# Side-chain substitutions in a minibinder against a ferritin family protein

The site on this ferritin family protein from a Gammaproteobacteria bacterium posed a mixed chemical problem. A binder had to cover nonpolar helical surface, pair with neighboring acidic side chains and accommodate the exposed backbone of a loop. All structures and binding effects described here were computed, not measured.

Target sequence: MIKPESIEDLETFLALAYLLEIESSDRYSELADNMKVHNDPEVEKLFRKLSEYSGKHASEIIEHAEGMVLPNVASWDFEWQSPEGPETTAFDFIEYQITPERVLELALHNEIRGHEFYANIAKKSPSPEIRKLAAEFSDEESEHVKLLEQWIAEMAQNKASTRDDLDPPNMPE

Starting binder, a 65-residue minibinder: SEEEVAERYIESLSPRLEEVIREVERSGDDGDDAEELIEEAIELARLIVRLQRRLRRLRRERRRQ

Modelled complex:
């Protein structure tokens, strides 16, 4: 089990970060496909954008890794703050109880776990270079958390105030 | 290049998956040990599929340039 305080070399950090970002990109792409099937184009568009952001971040991580040989690690080798692991929920919702509200809550949980991955490394890694880079990535993830919190709050407000539960949610302005 | 990184990851994970499968076969009917190894094999396979999807996306993006 790899602990945040044991991450001392840049190659290990970048390998774990890369795996995290491609996992998130893949999960958001699948969530977007599900929202398209369930005819929710605004939530679909949100997840397409989040998938794109994670994919771009994955490519940026590889730019930092130029000239390095990344170690053969896996995301489950890492000691997560939460016991749920990063892949436990994205595929479970496809077959039943798929609502935009539930999907947004699952995405928020995923973003919080990603944010905590970087934040814990930013606090605990013995390498100042890794702490600085992890803090920068943590700040980017926190923006996704805030965005999802806004979407969940807006959806809850609209559902409470409407007689037709099929109306699409509105973004706060 | 990220394509090269993804390809190398897949190449390194495939024999790791094969070894886990061989360990499942050697564990016999020891249910707890076999379950943990089977779960690791599932997670390795899932990671390989994810990397293959990423690789296909990267190749598609290159063709558009």
């Amino acid at each position: 089990m790899i602990k945040p305080e044991s991450i001392e070399d840049l190659e290990t950090f970048l390998a774990l970060a890369y795996l995290l970002e491609i996992e998130s990109s893949d999960r958001y792409s699948e969530l977007a496909d599900n929202m398209k099937v369930h005819n929710d184009p605004e939530v679909e568009k949100l997840f397409r954008k989040l998938s794109e952001y994670s994919g771009k971040h994955a490519s940026e991580i590889i730019e930092h890794a130029e000239g390095m040989v990344l170690p053969n690690v896996a995301s489950w080798d890492f000691e997560w703050q939460s016991p749920e692991g990063p892949e436990t929920t994205a595929f479970d919702f496809i077959e039943y109880q798929i609502t935009p509200e539930r999907v947004l809550e699952l995405a928020l949980h995923n973003e919080i776990r990603g944010h905590e991955f970087y934040a814990n490394i930013a606090k605990k890694s013995p390498s100042p270079e890794i702490r600085k880079l992890a803090a920068e990535f943590s700040d980017e993830e926190s923006e996704h958390v805030k965005l999802l919190e806004q979407w969940i709050a807006e959806m809850a407000q609209n559902k409470a105030s409407t007689r037709d539960d099929l109306d699409p949610p509105n973004m706060p302005e | 290049s990220e394509e090269e990184v993804a390809e190398r990851y897949i190449e390194s994970l495939s024999p790791r998956l094969e070894e886990v499968i061989r360990e499942v076969e050697r564990s016999g009917d020891d249910g707890d040990d076999a379950e943990e190894l089977i779960e690791e094999a599932i997670e390795l396979a899932r990671l390989i599929v994810r990397l293959q999807r990423r690789l296909r996306r990267l190749r598609r993006e290159r063709r558009r340039q």

Each design was built from the incumbent, the best design up to that point, and compared with it. Substitutions always refer to the binder.

## 1. Tyr9Leu and Arg54Asn

The Tyr9Leu/Arg54Asn variant was predicted to bind far more weakly than the starting design. Binder Tyr9 had packed against target Leu19 and hydrogen-bonded to the Pro71 backbone, while binder Arg54 had hydrogen-bonded to target Ser59 and the Gly55 backbone. The shorter replacements plausibly fell short of these partners, but no reliable complex emerged to show it.

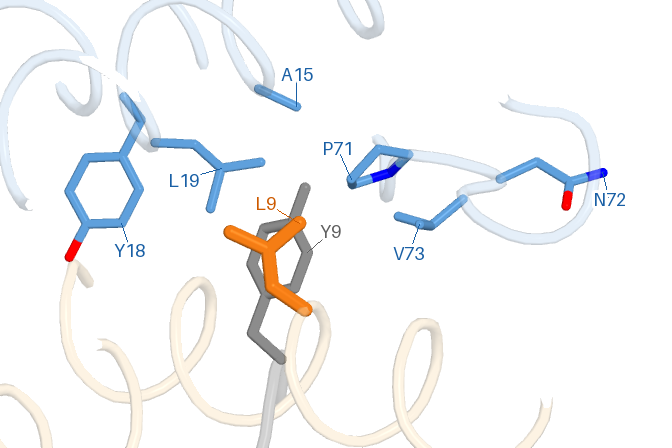
Tyr9Leu near target Tyr18, Leu19 and Pro71, with the old side chain gray, the new one orange and target residues blue. Only one of the repeated predictions is pictured each time, with dashes for its possible hydrogen bonds; the description keeps to bonds found in a majority of the models.

## 2. Leu47Met

Against the incumbent, Leu47Met was predicted to improve binding. In the binder's second helix, Leu47 had rested on target Trp76, whereas methionine reached Leu19 as well. Its longer, flexible chain probably bridged these nonpolar surfaces better. This design became the incumbent.

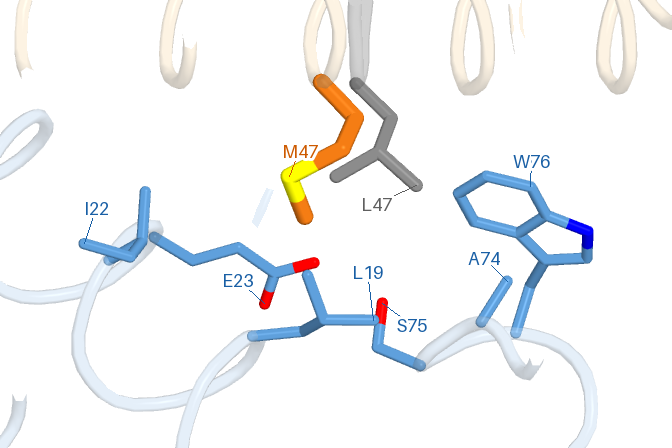
Leu47Met near target Leu19 and Trp76.

## 3. Glu40Gln and Glu43Ser

With Glu40Gln and Glu43Ser, the modelled complex formed about as readily as before. Position 40 lost a marginal contact with target Trp76, and packing against that ring dwindled at position 43. Neither binder glutamate appeared important, and the incumbent stood.

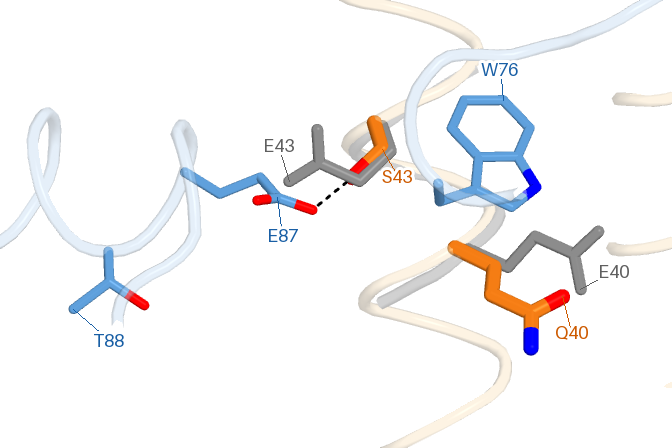
Glu40Gln and Glu43Ser near target Trp76, Glu87 and Thr88.

## 4. Leu44Ile

The predicted affinity of the Leu44Ile variant was about the same as the incumbent's. Both isomers packed against target Trp76, suggesting that this contact tolerated either branching pattern. Leucine was retained.

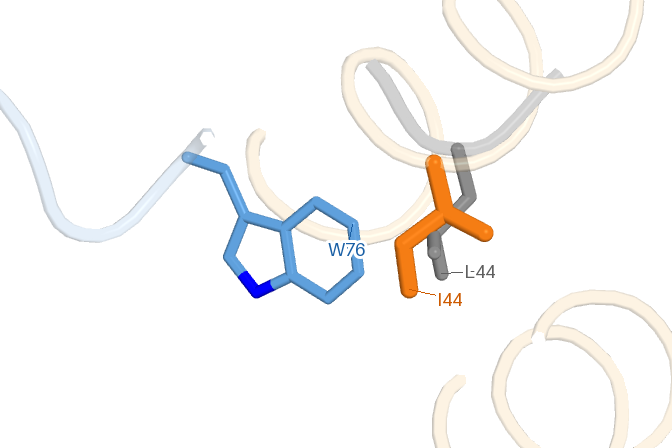
Leu44Ile beside target Trp76.

## 5. Ala6Leu and Tyr9Arg

The computed effect of Ala6Leu with Tyr9Arg was strongly negative. In the binder's first helix, Leu6 gained packing against target Tyr18, but positions 5 and 9 lost it. Arg9 kept target Leu19 and hydrogen-bonded to the backbone of Val73 instead of Pro71. A charge may have suited this nonpolar patch poorly, although crowding by Leu6 could not be excluded.

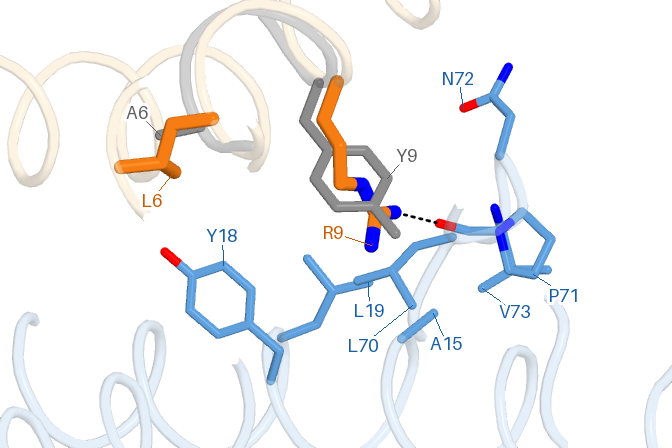
Ala6Leu and Tyr9Arg near target Tyr18, Leu19, Pro71 and Val73.

## 6. Ser12His and Leu51Trp

Built from the incumbent, the Ser12His/Leu51Trp variant was a far weaker binder by prediction. Binder Ser12 had hydrogen-bonded to target Asn72, and binder Leu51 had grazed target Tyr18, Leu19 and Ile22. Either larger ring might have obstructed the fit, but the variant could not be placed reliably on the target.

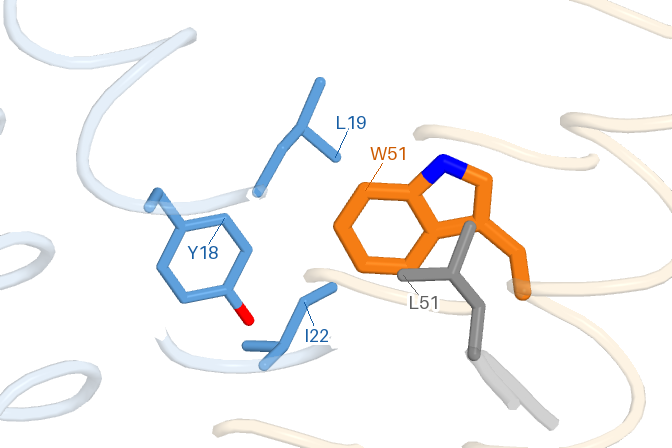
Leu51Trp near target Tyr18, Leu19 and Ile22.

## 7. Glu43Ser

Glu43Ser alone was predicted to leave binding essentially unchanged. Serine contacted target Glu79 in place of Trp76, and binder Leu44 also lost its packing against Trp76. These peripheral contacts seemed dispensable, and the incumbent remained.

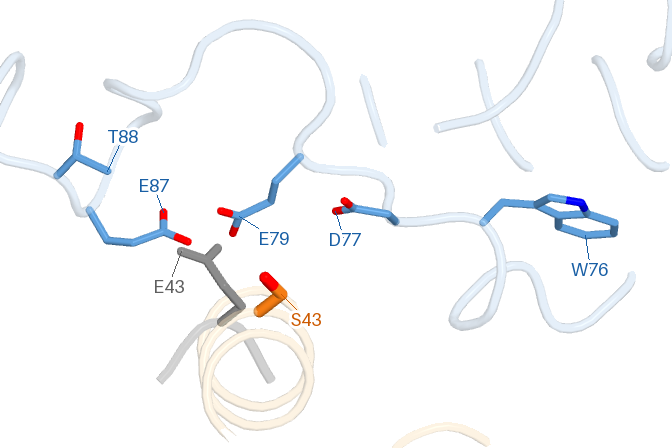
Glu43Ser near target Trp76 and Glu79.

## 8. Ser1Tyr, Glu2Met, Val5Leu and Ala6Ser

With Ser1Tyr, Glu2Met, Val5Leu and Ala6Ser, the complex was predicted to form far less readily. Binder Glu2 had hydrogen-bonded to target Tyr18 and Ser59, and binder Val5 had packed against Tyr18 and Ile62, while positions 1 and 6 made only glancing contact. Methionine could not be expected to replace the carboxylate's hydrogen bonds, but the binding mode was uncertain and no single cause was isolated.

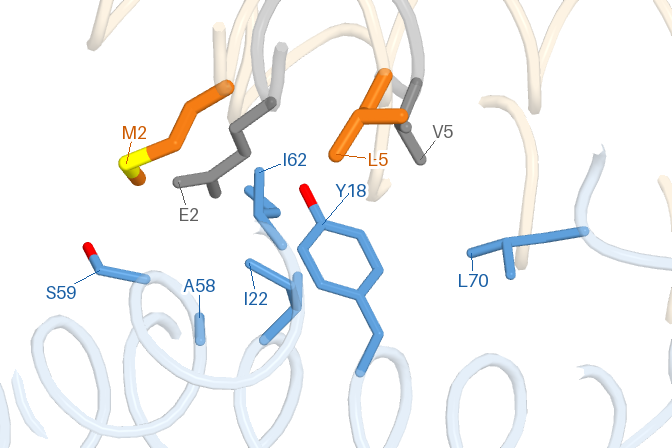
Glu2Met and Val5Leu near target Tyr18, Ser59 and Ile62.

## 9. Tyr9Phe

The Tyr9Phe variant's computed affinity roughly matched the incumbent's. Removing the hydroxyl cost the hydrogen bond to the target Pro71 backbone, but the ring added Ala15 and Leu70 to its packing against Tyr18 and Leu19. Broader nonpolar contact apparently offset the loss. The incumbent was kept.

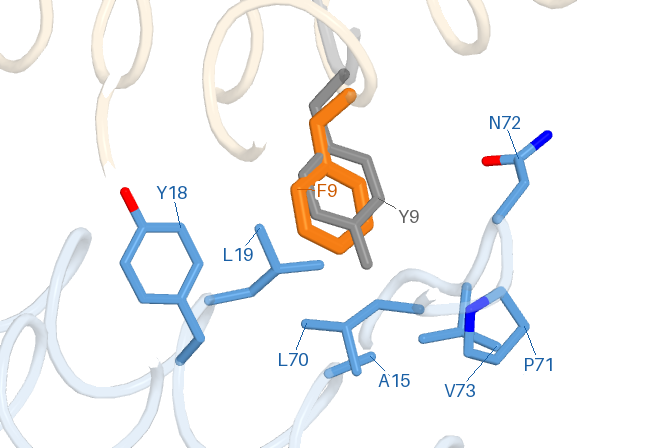
Tyr9Phe among target Ala15, Tyr18, Leu19, Leu70 and Pro71.

## 10. Tyr9Phe, Arg16Asp, Glu40Gln and Glu43Ser

The predicted effect of combining Tyr9Phe, Arg16Asp, Glu40Gln and Glu43Ser was positive. Phe9 packed as in design 9, and positions 40 and 43 again contributed little contact. Binder Arg16 had only brushed target Trp76, whereas aspartate hydrogen-bonded to Asn72 in the target loop.

Because the other substitutions had been neutral in designs 3 and 9, Asp16 was a plausible source of the gain, although it was never tested alone and the changes may have acted together. All four were carried forward.

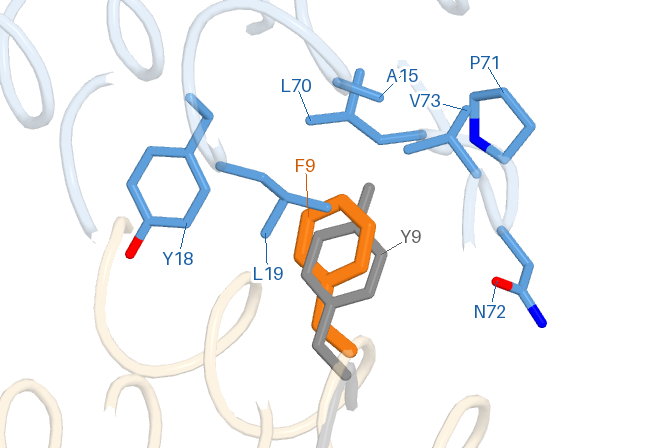
Tyr9Phe near target Ala15, Tyr18, Leu19 and Leu70.

## 11. Glu2Gln, Phe9Val, Leu51Val and Arg53Trp

The variant carrying Glu2Gln, Phe9Val, Leu51Val and Arg53Trp was modelled as a far weaker binder than the new incumbent. It neutralized the carboxylate facing target Tyr18 and Ser59, shrank both side chains that packed on target Leu19 from positions 9 and 51, and removed the charge paired with target Asp26 and Glu30. Any of these losses could have mattered, and no dependable complex was obtained.

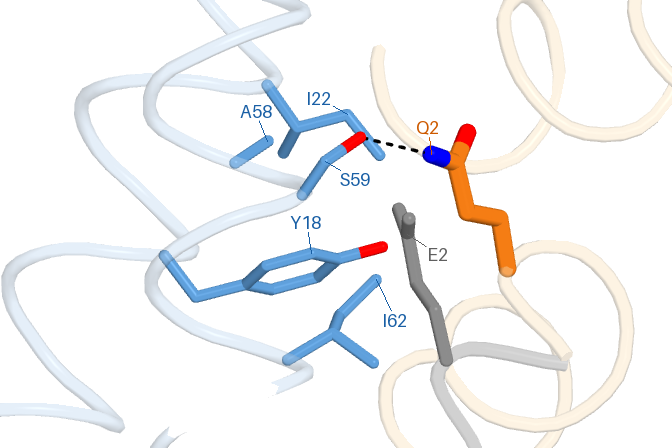
Glu2Gln near target Tyr18, Ser59 and Ile62.

## 12. Val5Leu and Ser43Arg

Against the incumbent, Val5Leu with Ser43Arg was predicted to make a much poorer binder. Leu5 extended valine's contact with target Ile62 to Tyr18 and Leu70, while Arg43 found no stable partner and binder Leu51 lost target Ile22. The larger residue at position 5 may have shifted the binder, but the contacts did not clearly explain so large a decline.

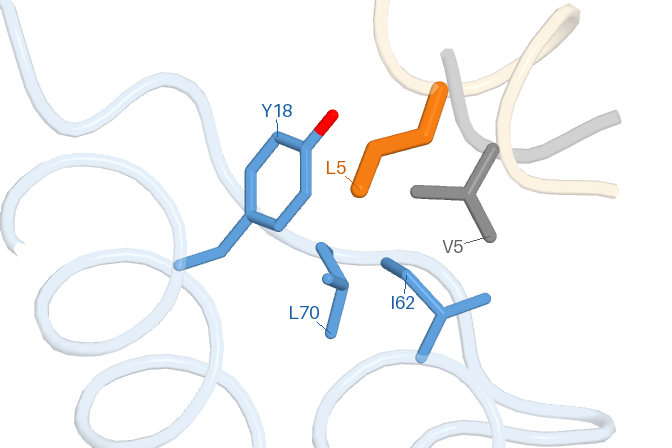
Val5Leu near target Tyr18, Ile62 and Leu70.

## 13. Leu13His

Upon Leu13His, the modelled complex formed less readily. Leucine had packed against target Ala74, whereas histidine lay against Asn72 and hydrogen-bonded to the Val73 backbone. Binder Arg50 gained a salt bridge with target Glu23, while binder Leu51 lost Ile22. The new polar contacts apparently failed to compensate for the lost nonpolar packing.

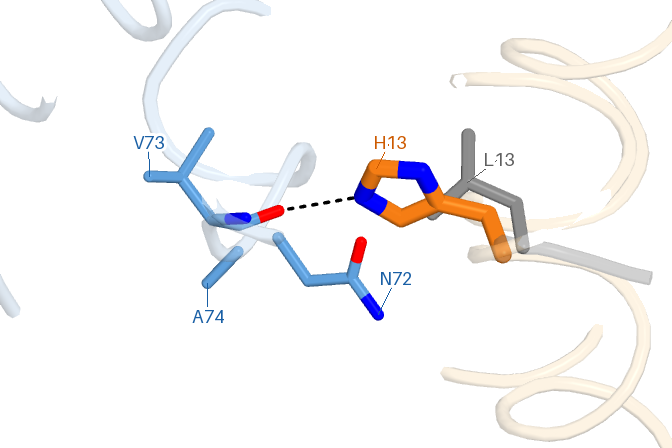
Leu13His near target Asn72, Val73 and Ala74.

## 14. Leu13Ile and Arg57Tyr

The predicted affinity of the Leu13Ile/Arg57Tyr variant was higher than the incumbent's. Isoleucine preserved packing against target Ala74, and the backbone of binder Ser12 gained a hydrogen bond to target Asn72, although binder Leu51 again lost Ile22. Neither residue at position 57 engaged the target consistently. Isoleucine may have seated the helix better against the loop, but the substitutions were not separated. Both passed into the incumbent.

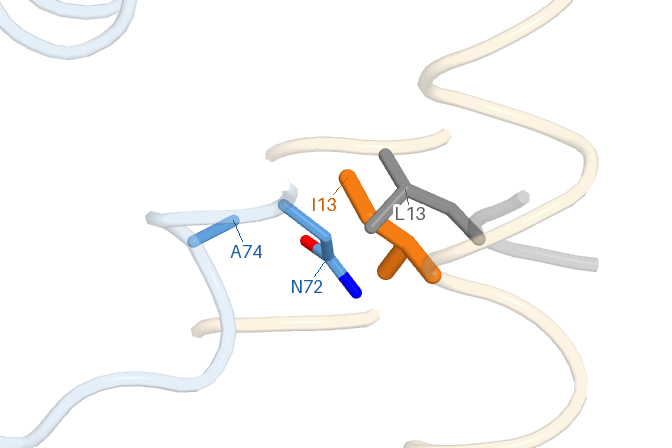
Leu13Ile near target Asn72 and Ala74.

## 15. Ile13His

The computed effect of Ile13His was strongly negative. Histidine hydrogen-bonded to target Asn72 and the Val73 backbone, but binder positions 13 and 44 both lost their packing against target Ala74. Together with design 13, this suggested that nonpolar cover of the alanine was worth more than added hydrogen bonds.

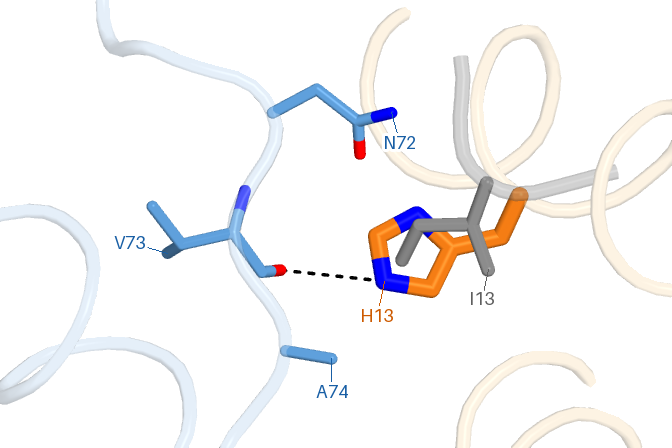
Ile13His near target Asn72, Val73 and Ala74.

## 16. Val5Met, Phe9Tyr, Ile13Met and Arg46Tyr

The variant with Val5Met, Phe9Tyr, Ile13Met and Arg46Tyr was predicted to bind far more weakly than the incumbent. Met5 added contact with target Leu70, and Met13 with target Leu19. Tyr9 regained the hydrogen bond to the target Pro71 backbone but left Ala15, Leu19 and Leu70. Tyr46 lost arginine's packing against target Thr89, and the binder Ser12 backbone lost its bond to target Asn72. Since tyrosine and phenylalanine had performed alike in design 9, the other substitutions or their combination were the likelier cause.

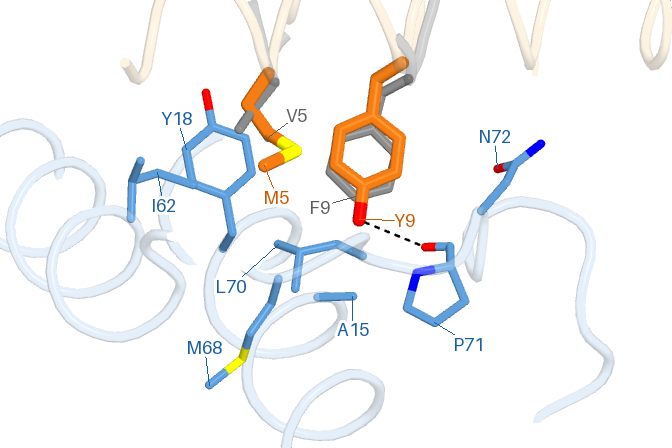
Val5Met and Phe9Tyr near target Tyr18, Ile62, Leu70 and Pro71.

## What the predictions favored at this site

Design 14 was the best overall, with a confidently modelled interface and far better predicted binding than the starting design. It carried Tyr9Phe, Leu13Ile, Arg16Asp, Glu40Gln, Glu43Ser, Leu47Met and Arg57Tyr.

Final binder: SEEEVAERFIESISPDLEEVIREVERSGDDGDDAEELIEQAISLARMIVRLQRRLRYLRRERRRQ

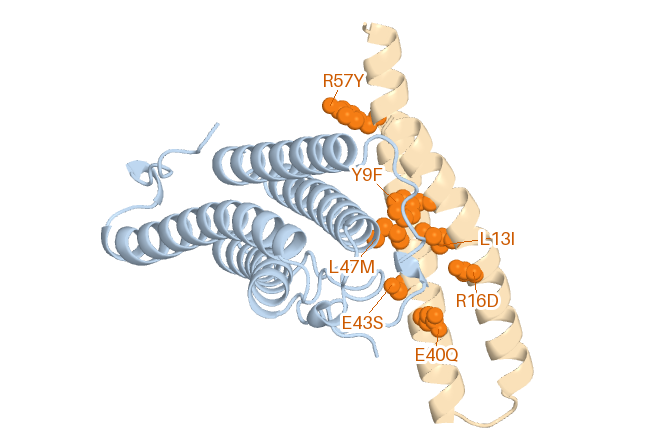
The final complex, with the target pale blue, the binder pale orange and side chains that differ from the start as orange spheres.

The predictions favored a nonpolar center: an aromatic ring at binder position 9 against target Tyr18 and Leu19, methionine at 47 reaching Leu19, and a branched aliphatic residue at 13 on target Ala74, alongside binder Leu44.

Polar contacts surrounded this center. Binder Glu2 hydrogen-bonded to target Tyr18 and Ser59, binder Ser12 and Asp16 to target Asn72, and binder Arg54 to target Ser59 and the Gly55 backbone. Binder Arg50 paired with target Asp26, and binder Arg53 with Asp26 and Glu30. None of these positions was varied alone, so their individual importance remained an inference. Glutamine at 40, serine at 43 and isoleucine at 44 were tolerated.

The predictions most directly disfavored histidine at position 13. With less certainty, because other substitutions accompanied them, they also argued against losing the ring at 9, enlarging Val5, placing bulky rings at 12 or 51, and replacing Glu2, Arg53 or Arg54.